Side-chain edits in a nanobody against a Rhodobacterales phasin

The target was a phasin protein from Rhodobacterales.

Target sequence: MTKSKGKQPEIDFAVPLGAAAAIAINPIAAKACVDLMSESARFMAERLQRDMELQMEMLACKNPAALLDVQSRFVKETMAHYTDEASRYMQMVFDASNDIAEDAKTGHSRGYDDVPL

Starting nanobody sequence: EVQLLESGGGEVQPGGSLRLSCAASGFTFSAAAMSWYRQAPGKQREWVSTISHYGSTIYAESVKGRFTISRDNAKNTLYLQMSSLRAEDTAVYYCAALGVSVDPDSYFELIVFSYWGQGTLVTVKP

Folding the sequences together gives this model.
């Protein structure tokens, strides 16, 4: 055990999307961009958690059949996880596209000034 | 601050049972993998069991069939039900948490954390 006194290890994973600070041009598009970046971070955290838990399960295996079972289950769960996330992303993009289209239809000449920042 | 507080240790006869609890606070319990480790006098700490953040369980071979790990996310509590105890199960038992979270001060930064409890002594008298 090499960790001292409950100190939390920290890995700073700077997402390049945070540097895209040009998001103030259209408030509806800017919010959609931030929401997608936040969902990406949440998904990556969940992926890393599941990958770490897989490592623990593999270390507990005593024979090749058990190891194969763990790997097979992980592949199935991972494929489902990515499929579910792709669906979530498509819904977020669809909702953002509708919001942008509705804003353009309803007299966008006032839209930016009417949206508090 | 993070706290992991173990309880339920004590003395028991061979073949007896004990239930350990670990009360957690200061982090998102439901997002963490939770584990029990133990350390017998004069030996290195050894892994006992892990329950994933979604409830999947794994056990060290030496305790399979005798120990059951569980979690109650509503109470932020981890449990270890120990049965058919043997003298070699005598050890200090530690609760541990391992997880990944998004930094609440940054939407895009990931933090890997691990925390340990102070331990609870289990003695199986010969």
């Amino acid at each position: 055990m090499t960790k001292s006194k409950g100190k939390q290890p920290e890995i700073d994973f700077a997402v390049p999307l945070g540097a895209a600070a040009a998001i103030a041009i259209n408030p509806i598009a800017a919010k959609a961009c931030v929401d997608l970046m936040s969902e990406s971070a949440r998904f990556m955290a969940e992926r890393l958690q599941r990958d770490m838990e897989l490592q623990m399960e593999m270390l507990a295996c005593k024979n090749p059949a058990a190891l194969l079972d763990v790997q097979s289950r992980f592949v199935k769960e991972t494929m489902a996880h990515y499929t579910d996330e792709a669906s979530r992303y498509m819904q977020m993009v669809f909702d953002a596209s509708n919001d942008i289209a509705e804003d353009a239809k309803t007299g966008h000449s006032r839209g930016y000034d009417d949206v508090p920042l | 601050e993070v706290q992991l507080l173990e309880s339920g240790g004590g003395e028991v006869q061979p073949g007896g049972s004990l239930r350990l609890s670990c009360a957690a606070s200061g982090f998102t319990f439901s997002a963490a993998a939770m584990s029990w480790y133990r350390q017998a006098p004069g030996k290195q700490r050894e892994w006992v069991s892990t329950i994933s953040h979604y409830g999947s369980t794994i056990y060290a071979e030496s305790v399979k069939g005798r120990f059951t790990i569980s979690r109650d996310n509503a109470k932020n509590t981890l449990y270890l039900q120990m049965s058919s105890l043997r003298a070699e199960d005598t050890a200090v038992y530690y609760c541990a948490a391992l997880g990944v979270s998004v930094d609440p001060d940054s939407y895009f930064e990931l933090i890997v954390f691990s925390y340990w409890g102070q331990g609870t002594l289990v003695t199986v008298k010969p």

All structures were computer models, and every effect on binding was predicted from them rather than measured.

1. Modeling suggested that, with Ser114Ile in CDR3, the binder lost affinity for the target. The serine had made no steady contact with the phasin, and the variant could not be placed on it with confidence, so contacts did not explain the loss. A hydrophobic side chain may have been poorly suited to a position with no partner to cover it. The starting design remained the current lead.

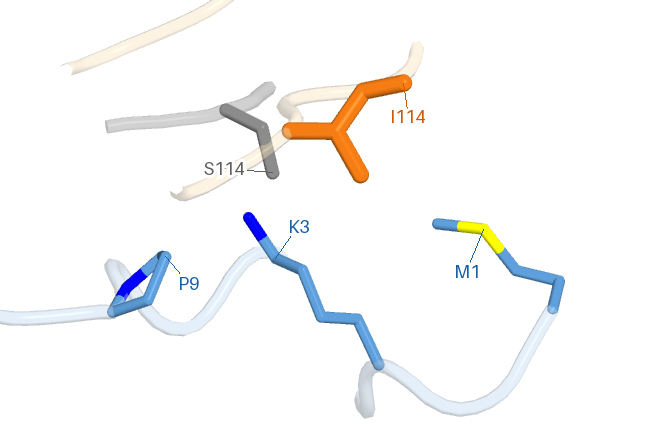
Ser114Ile laid onto the earlier pose, with the old side chain in gray, the new one in orange, and target Met1, Lys3 and Pro9 in blue. Only one of the repeated predictions is pictured each time, with dashes for its possible hydrogen bonds; the discussion ignores those that don't recur across predictions.

2. Introducing Leu98Glu in CDR3 brought a decline in predicted binding. The leucine had rested against target Met52 and formed a backbone hydrogen bond with target Gln49, whereas the variant had no reliable modeled position. A carboxylate is costly to strip of water, and a methionine neighbor probably offered little in return. Leu98 was retained.

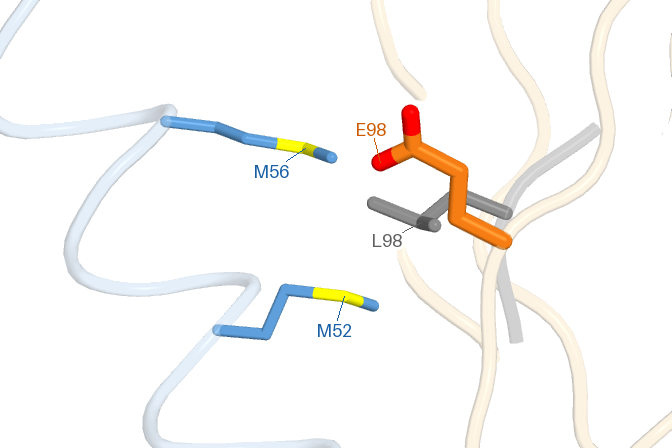
Leu98Glu beside target Met52 and Met56.

3. Predicted affinity for the Ser114Asp variant went up. Neither serine nor aspartate held a steady contact with the target, so no direct interaction accounted for the gain. Taken with step 1, the result suggested that this CDR3 position preferred a polar, perhaps specifically acidic, side chain to a hydrophobic one. The variant became the current lead.

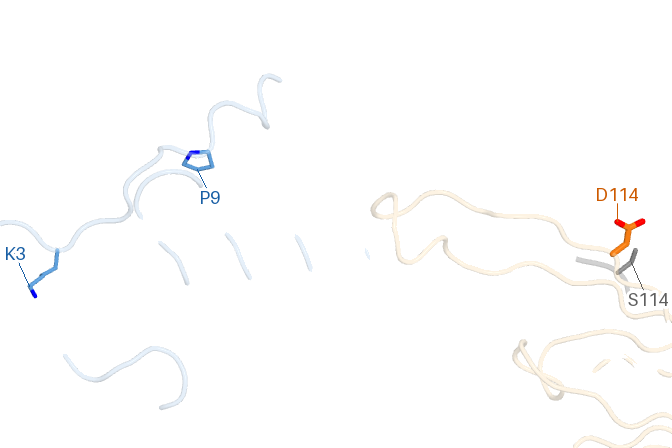
Ser114Asp shown with target Lys3 and Pro9.

4. According to the models, Ser52Gly in CDR2 cost the binder a great deal of affinity. Serine had fitted against target Glu53, and without it the binding arrangement became uncertain. Glycine both removes the side chain and frees the backbone, and either effect could have unsettled a closely fitted loop. The edit was discarded.

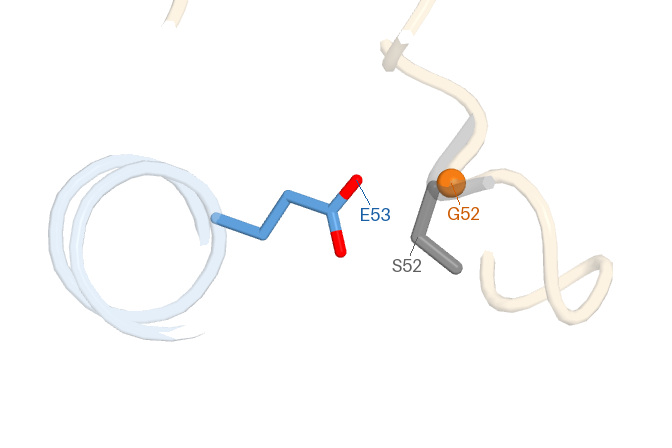
Ser52Gly laid onto the earlier pose, next to target Glu53.

5. Placing Ser52Trp at the same site produced a steep decline in predicted binding. No dependable pose emerged to show what replaced the contact between serine and target Glu53. The indole ring was probably too bulky for the space, which, together with the glycine result, pointed to a narrow tolerance for size. The current lead kept its serine.

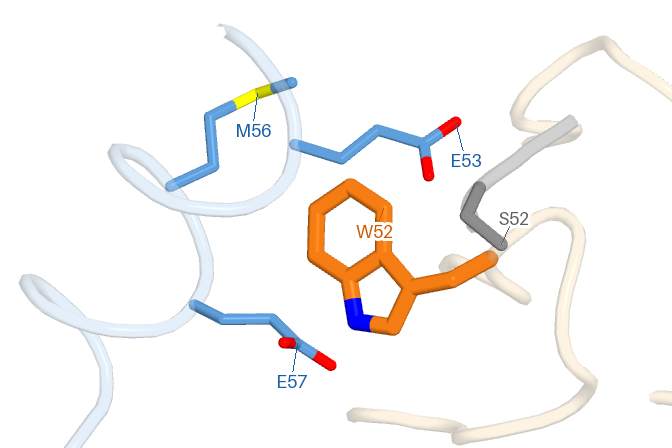
Ser52Trp with target Glu53, Met56 and Glu57.

6. Computed affinity for the Val100Leu variant fell sharply. In CDR3, the valine had nestled among target Ala45, Leu48 and Met52, with a backbone hydrogen bond to target Gln49. The variant could not be positioned reliably. Leucine is also hydrophobic, but it is longer and branches farther from the backbone, so this patch of helix appeared to select for shape as well. Val100 stayed.

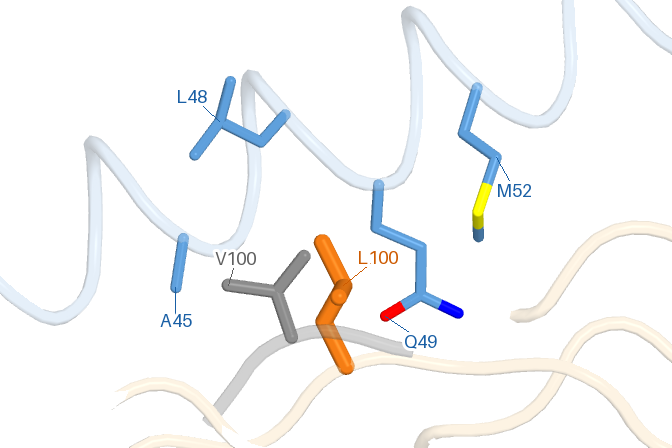
Val100Leu among target Ala45, Leu48, Gln49 and Met52.

7. Modeling indicated that the binder lost affinity upon Leu110Val in CDR3. Leucine had lain against target Met44 and Ala45, while the placement of the valine variant was doubtful. Valine preserved the nonpolar character but may have been too short to reach the same surface. The edit was not carried forward.

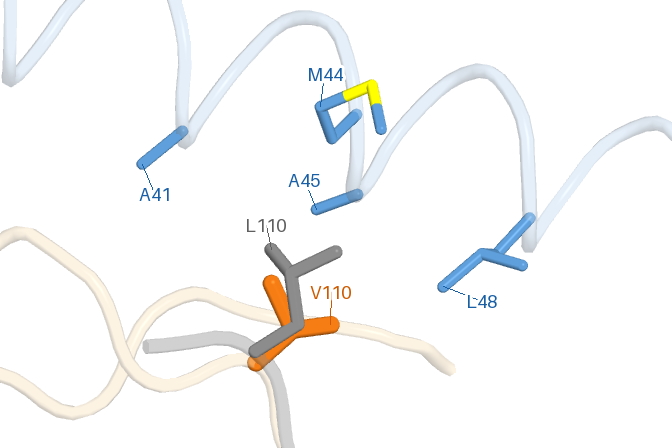
Leu110Val with target Ala41, Met44, Ala45 and Leu48.

8. Introducing Ser56Arg in CDR2 gave an improvement in predicted binding. Serine had lacked a steady partner, but the longer arginine formed a salt bridge with target Glu77 and lay alongside target Arg73. This brought two positive charges close together, a cost that the salt bridge and added packing apparently outweighed. The variant, carrying Arg56 and Asp114, became the current lead.

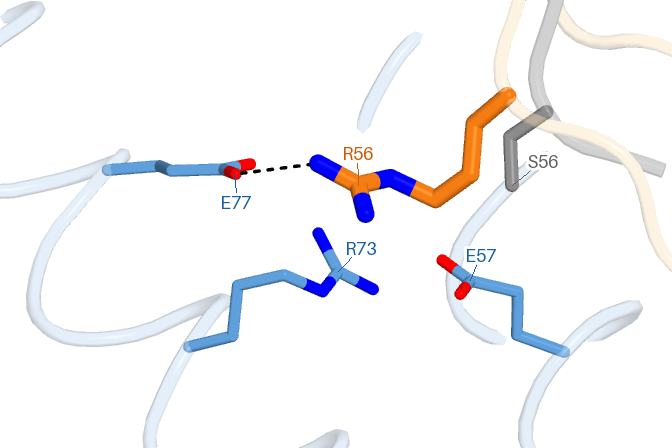
Ser56Arg with target Glu57, Arg73 and Glu77.

9. Predicted affinity for the Tyr54Leu variant rose. In the current lead, this CDR2 tyrosine had only grazed target Arg50, Glu53, Arg73 and Glu77, and leucine kept just a light touch on Arg50. Elsewhere, binder Val100 gained packing against target Gln49. The benefit may therefore have been indirect, with removal of a loosely engaged ring letting the binder settle differently. Leu54 joined Arg56 and Asp114 in the current lead.

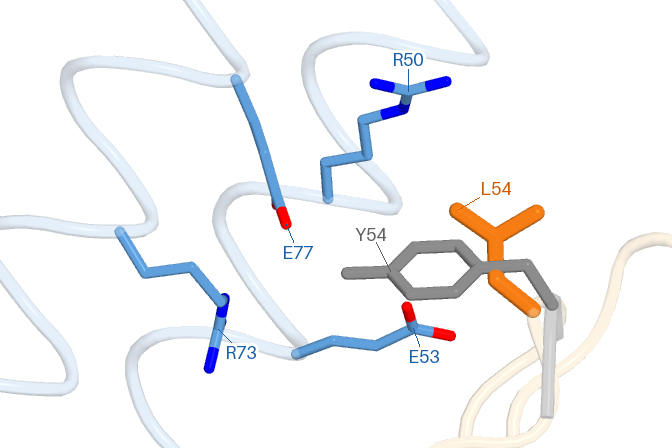
Tyr54Leu with target Arg50, Glu53, Arg73 and Glu77.

10. Modeling suggested that, with Ser35Tyr in CDR1, the binder suffered a large loss of affinity. Serine had made no lasting target contact, and tyrosine reached target Met56. However, binder Ile58 lost its packing against target Ala60, binder Leu98 against target Met56, and binder Val100 against target Gln49. The ring seemed to act as a wedge, gaining its own contact at the expense of the surrounding fit. Ser35 was kept.

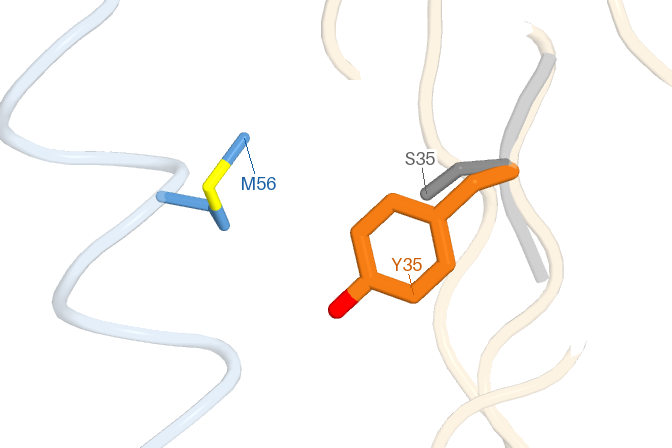
Ser35Tyr beside target Met56.

11. The edit Leu110His led to a severe decline in predicted binding. Leucine had covered target Met44 and Ala45, and the histidine variant yielded no trustworthy complex. A flat, polar imidazole was probably a poor match for these nonpolar residues. Alongside step 7, this suggested that the site needed both reach and aliphatic character. The current lead was unchanged.

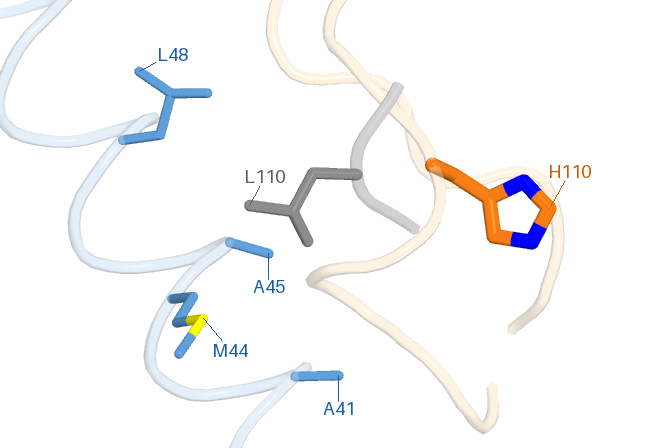
Leu110His laid onto the earlier pose, with target Ala41, Met44, Ala45 and Leu48.

12. Expected affinity for the Ser52Asn variant dropped steeply. Asparagine still lay against target Glu53, as serine had, but over in CDR3, binder Val112 lost its contact with target Met52. Even a modestly larger polar group may have shifted the way the binder sat on the helix. Serine, also preferred to glycine and tryptophan, remained in place.

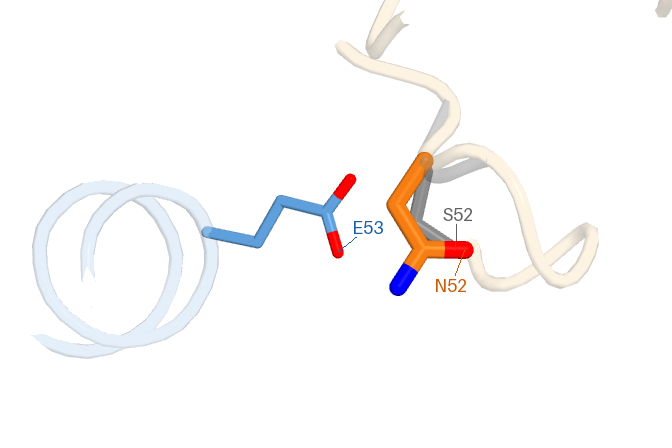
Ser52Asn beside target Glu53, with the earlier binder laid onto the new pose.

13. In the models, the binder lost much of its affinity upon Val112Pro in CDR3. Valine had contacted target Leu48 and Met52, and it was unclear how the variant would sit. Proline restricts the backbone and lacks an amide hydrogen, so it may have distorted the loop as well as altering a hydrophobic contact. The edit was dropped.

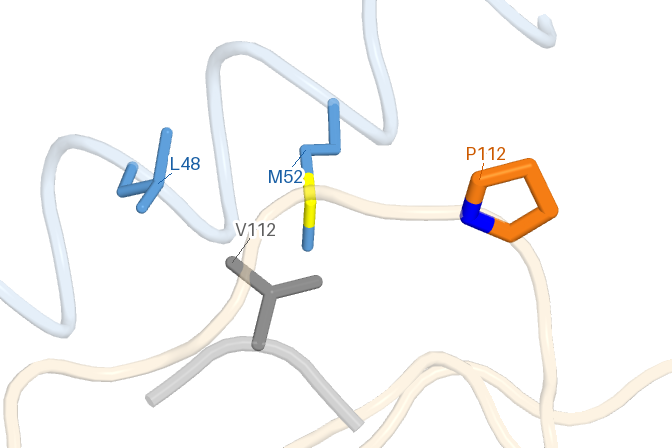
Val112Pro laid onto the earlier pose, with target Leu48 and Met52.

14. Introducing Val100Tyr caused a large decline in modeled binding. Valine had been fitted against target Ala45, Leu48, Gln49 and Met52, keeping its backbone hydrogen bond with Gln49. No convincing arrangement was found with tyrosine. As with leucine in step 6, a larger side chain probably could not fit while CDR3 stayed close enough to form that bond. Val100 was again retained.

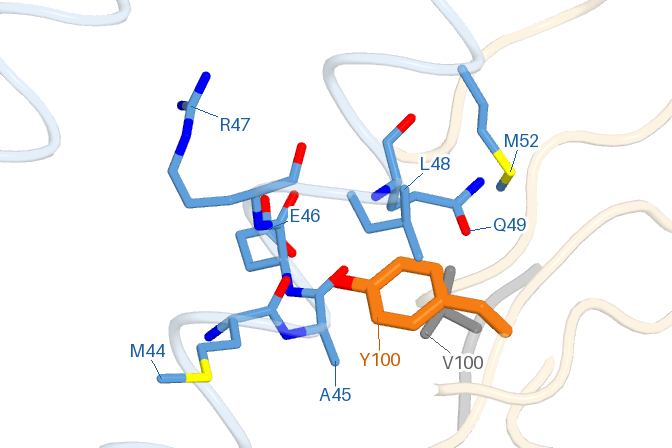
Val100Tyr laid onto the earlier pose, with target residues including Ala45, Leu48, Gln49 and Met52.

15. Predicted affinity for the Arg56Tyr variant went far down. In the current lead, the arginine formed salt bridges with target Glu57 and Glu77 while lying against target Arg73. The tyrosine variant's pose was unresolved. A neutral ring would relieve any repulsion from Arg73 but could not pair with the glutamates by charge, which supported the inference that a long, positive side chain mattered here. Arg56 stayed.

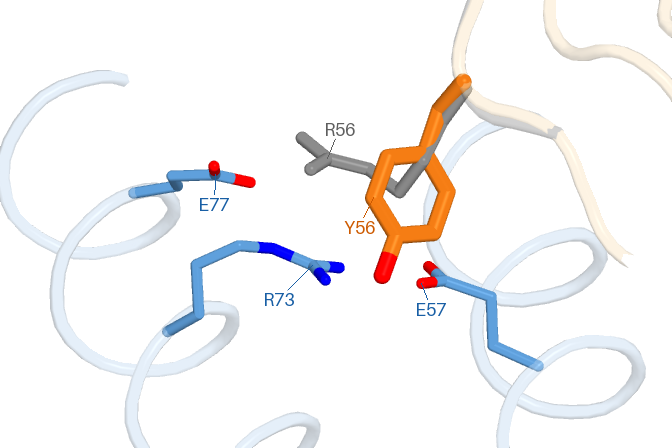
Arg56Tyr laid onto the earlier pose, with target Glu57, Arg73 and Glu77.

16. Modeling suggested that Ala33Gly in CDR1 greatly weakened the binder's affinity. Alanine had sat against target Glu53, and the glycine variant could not be confidently located on the target. Although only a methyl group was removed, it may have both filled a small gap at the interface and steadied the local backbone. The current lead kept Ala33.

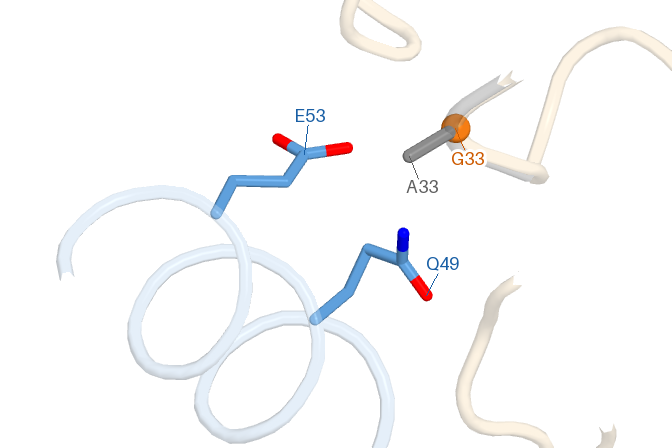
Ala33Gly laid onto the earlier pose, with target Gln49 and Glu53.

17. With Leu110Thr came a sharp decline in predicted binding. The models gave no dependable picture of what replaced leucine's packing against target Met44 and Ala45. Threonine is about as short as valine and, like histidine, is polar, so it plausibly combined the drawbacks of the earlier edits at this position. The edit was set aside.

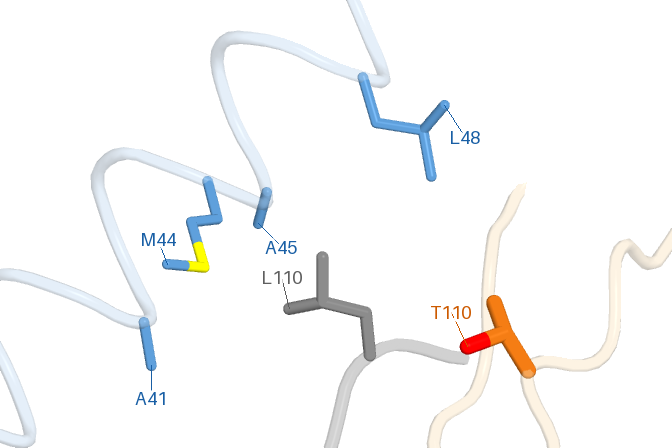
Leu110Thr laid onto the earlier pose, with target Ala41, Met44, Ala45 and Leu48.

The best design overall was the lead established in step 9, which carried Tyr54Leu, Ser56Arg and Ser114Asp. It was predicted to bind far better than the starting design, and its interface was modeled with moderate confidence.

Final nanobody sequence: EVQLLESGGGEVQPGGSLRLSCAASGFTFSAAAMSWYRQAPGKQREWVSTISHLGRTIYAESVKGRFTISRDNAKNTLYLQMSSLRAEDTAVYYCAALGVSVDPDSYFELIVFDYWGQGTLVTVKP

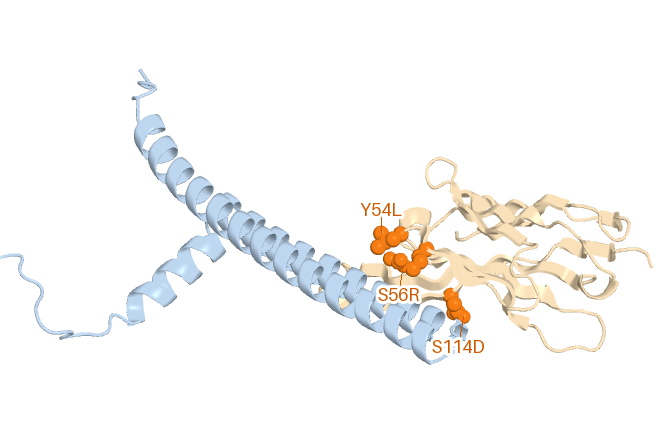
The whole final complex, with the target in pale blue, the binder in pale orange, and the side chains changed by Tyr54Leu, Ser56Arg and Ser114Asp as orange spheres.

Against this phasin, the predictions favored a binder that covered the helical surface from target Met37 to Met56 with closely fitted hydrophobic side chains from CDR3. Binder Leu98 lay against target Met52 and Met56, binder Val100 and Val112 shared target Leu48 and Met52, and binder Leu110 reached target Met44 and Ala45. Backbone hydrogen bonds tied binder positions 98 and 100 to target Gln49. Size appeared to matter in both directions, with compact valine preferred at position 100 and the longer leucine at 110.

Around target Glu53, the predictions favored small side chains, alanine at binder position 33 and serine at 52. At binder position 56 they favored arginine, long and positive enough to bridge target Glu57 and Glu77. Leucine at 54 and aspartate at 114 were also preferred, although direct contacts explained neither. Binder Trp47, His53, Ile58, Glu61, Val102 and Phe108 completed the interface, with His53 hydrogen bonding to target Glu46 and Glu53, and Glu61 pairing with target Lys62. These positions were never edited, so their preferences remained untested.

The binder edits that the predictions disfavored were added bulk at positions 35, 52 and 100, glycine at 33 or 52, proline at 112 and isoleucine at 114. They also argued against a negative charge at 98, a shorter or polar side chain at 110, and loss of the positive charge at 56. A new contact was favored where it paired complementary charges, but not where it came at the expense of existing packing.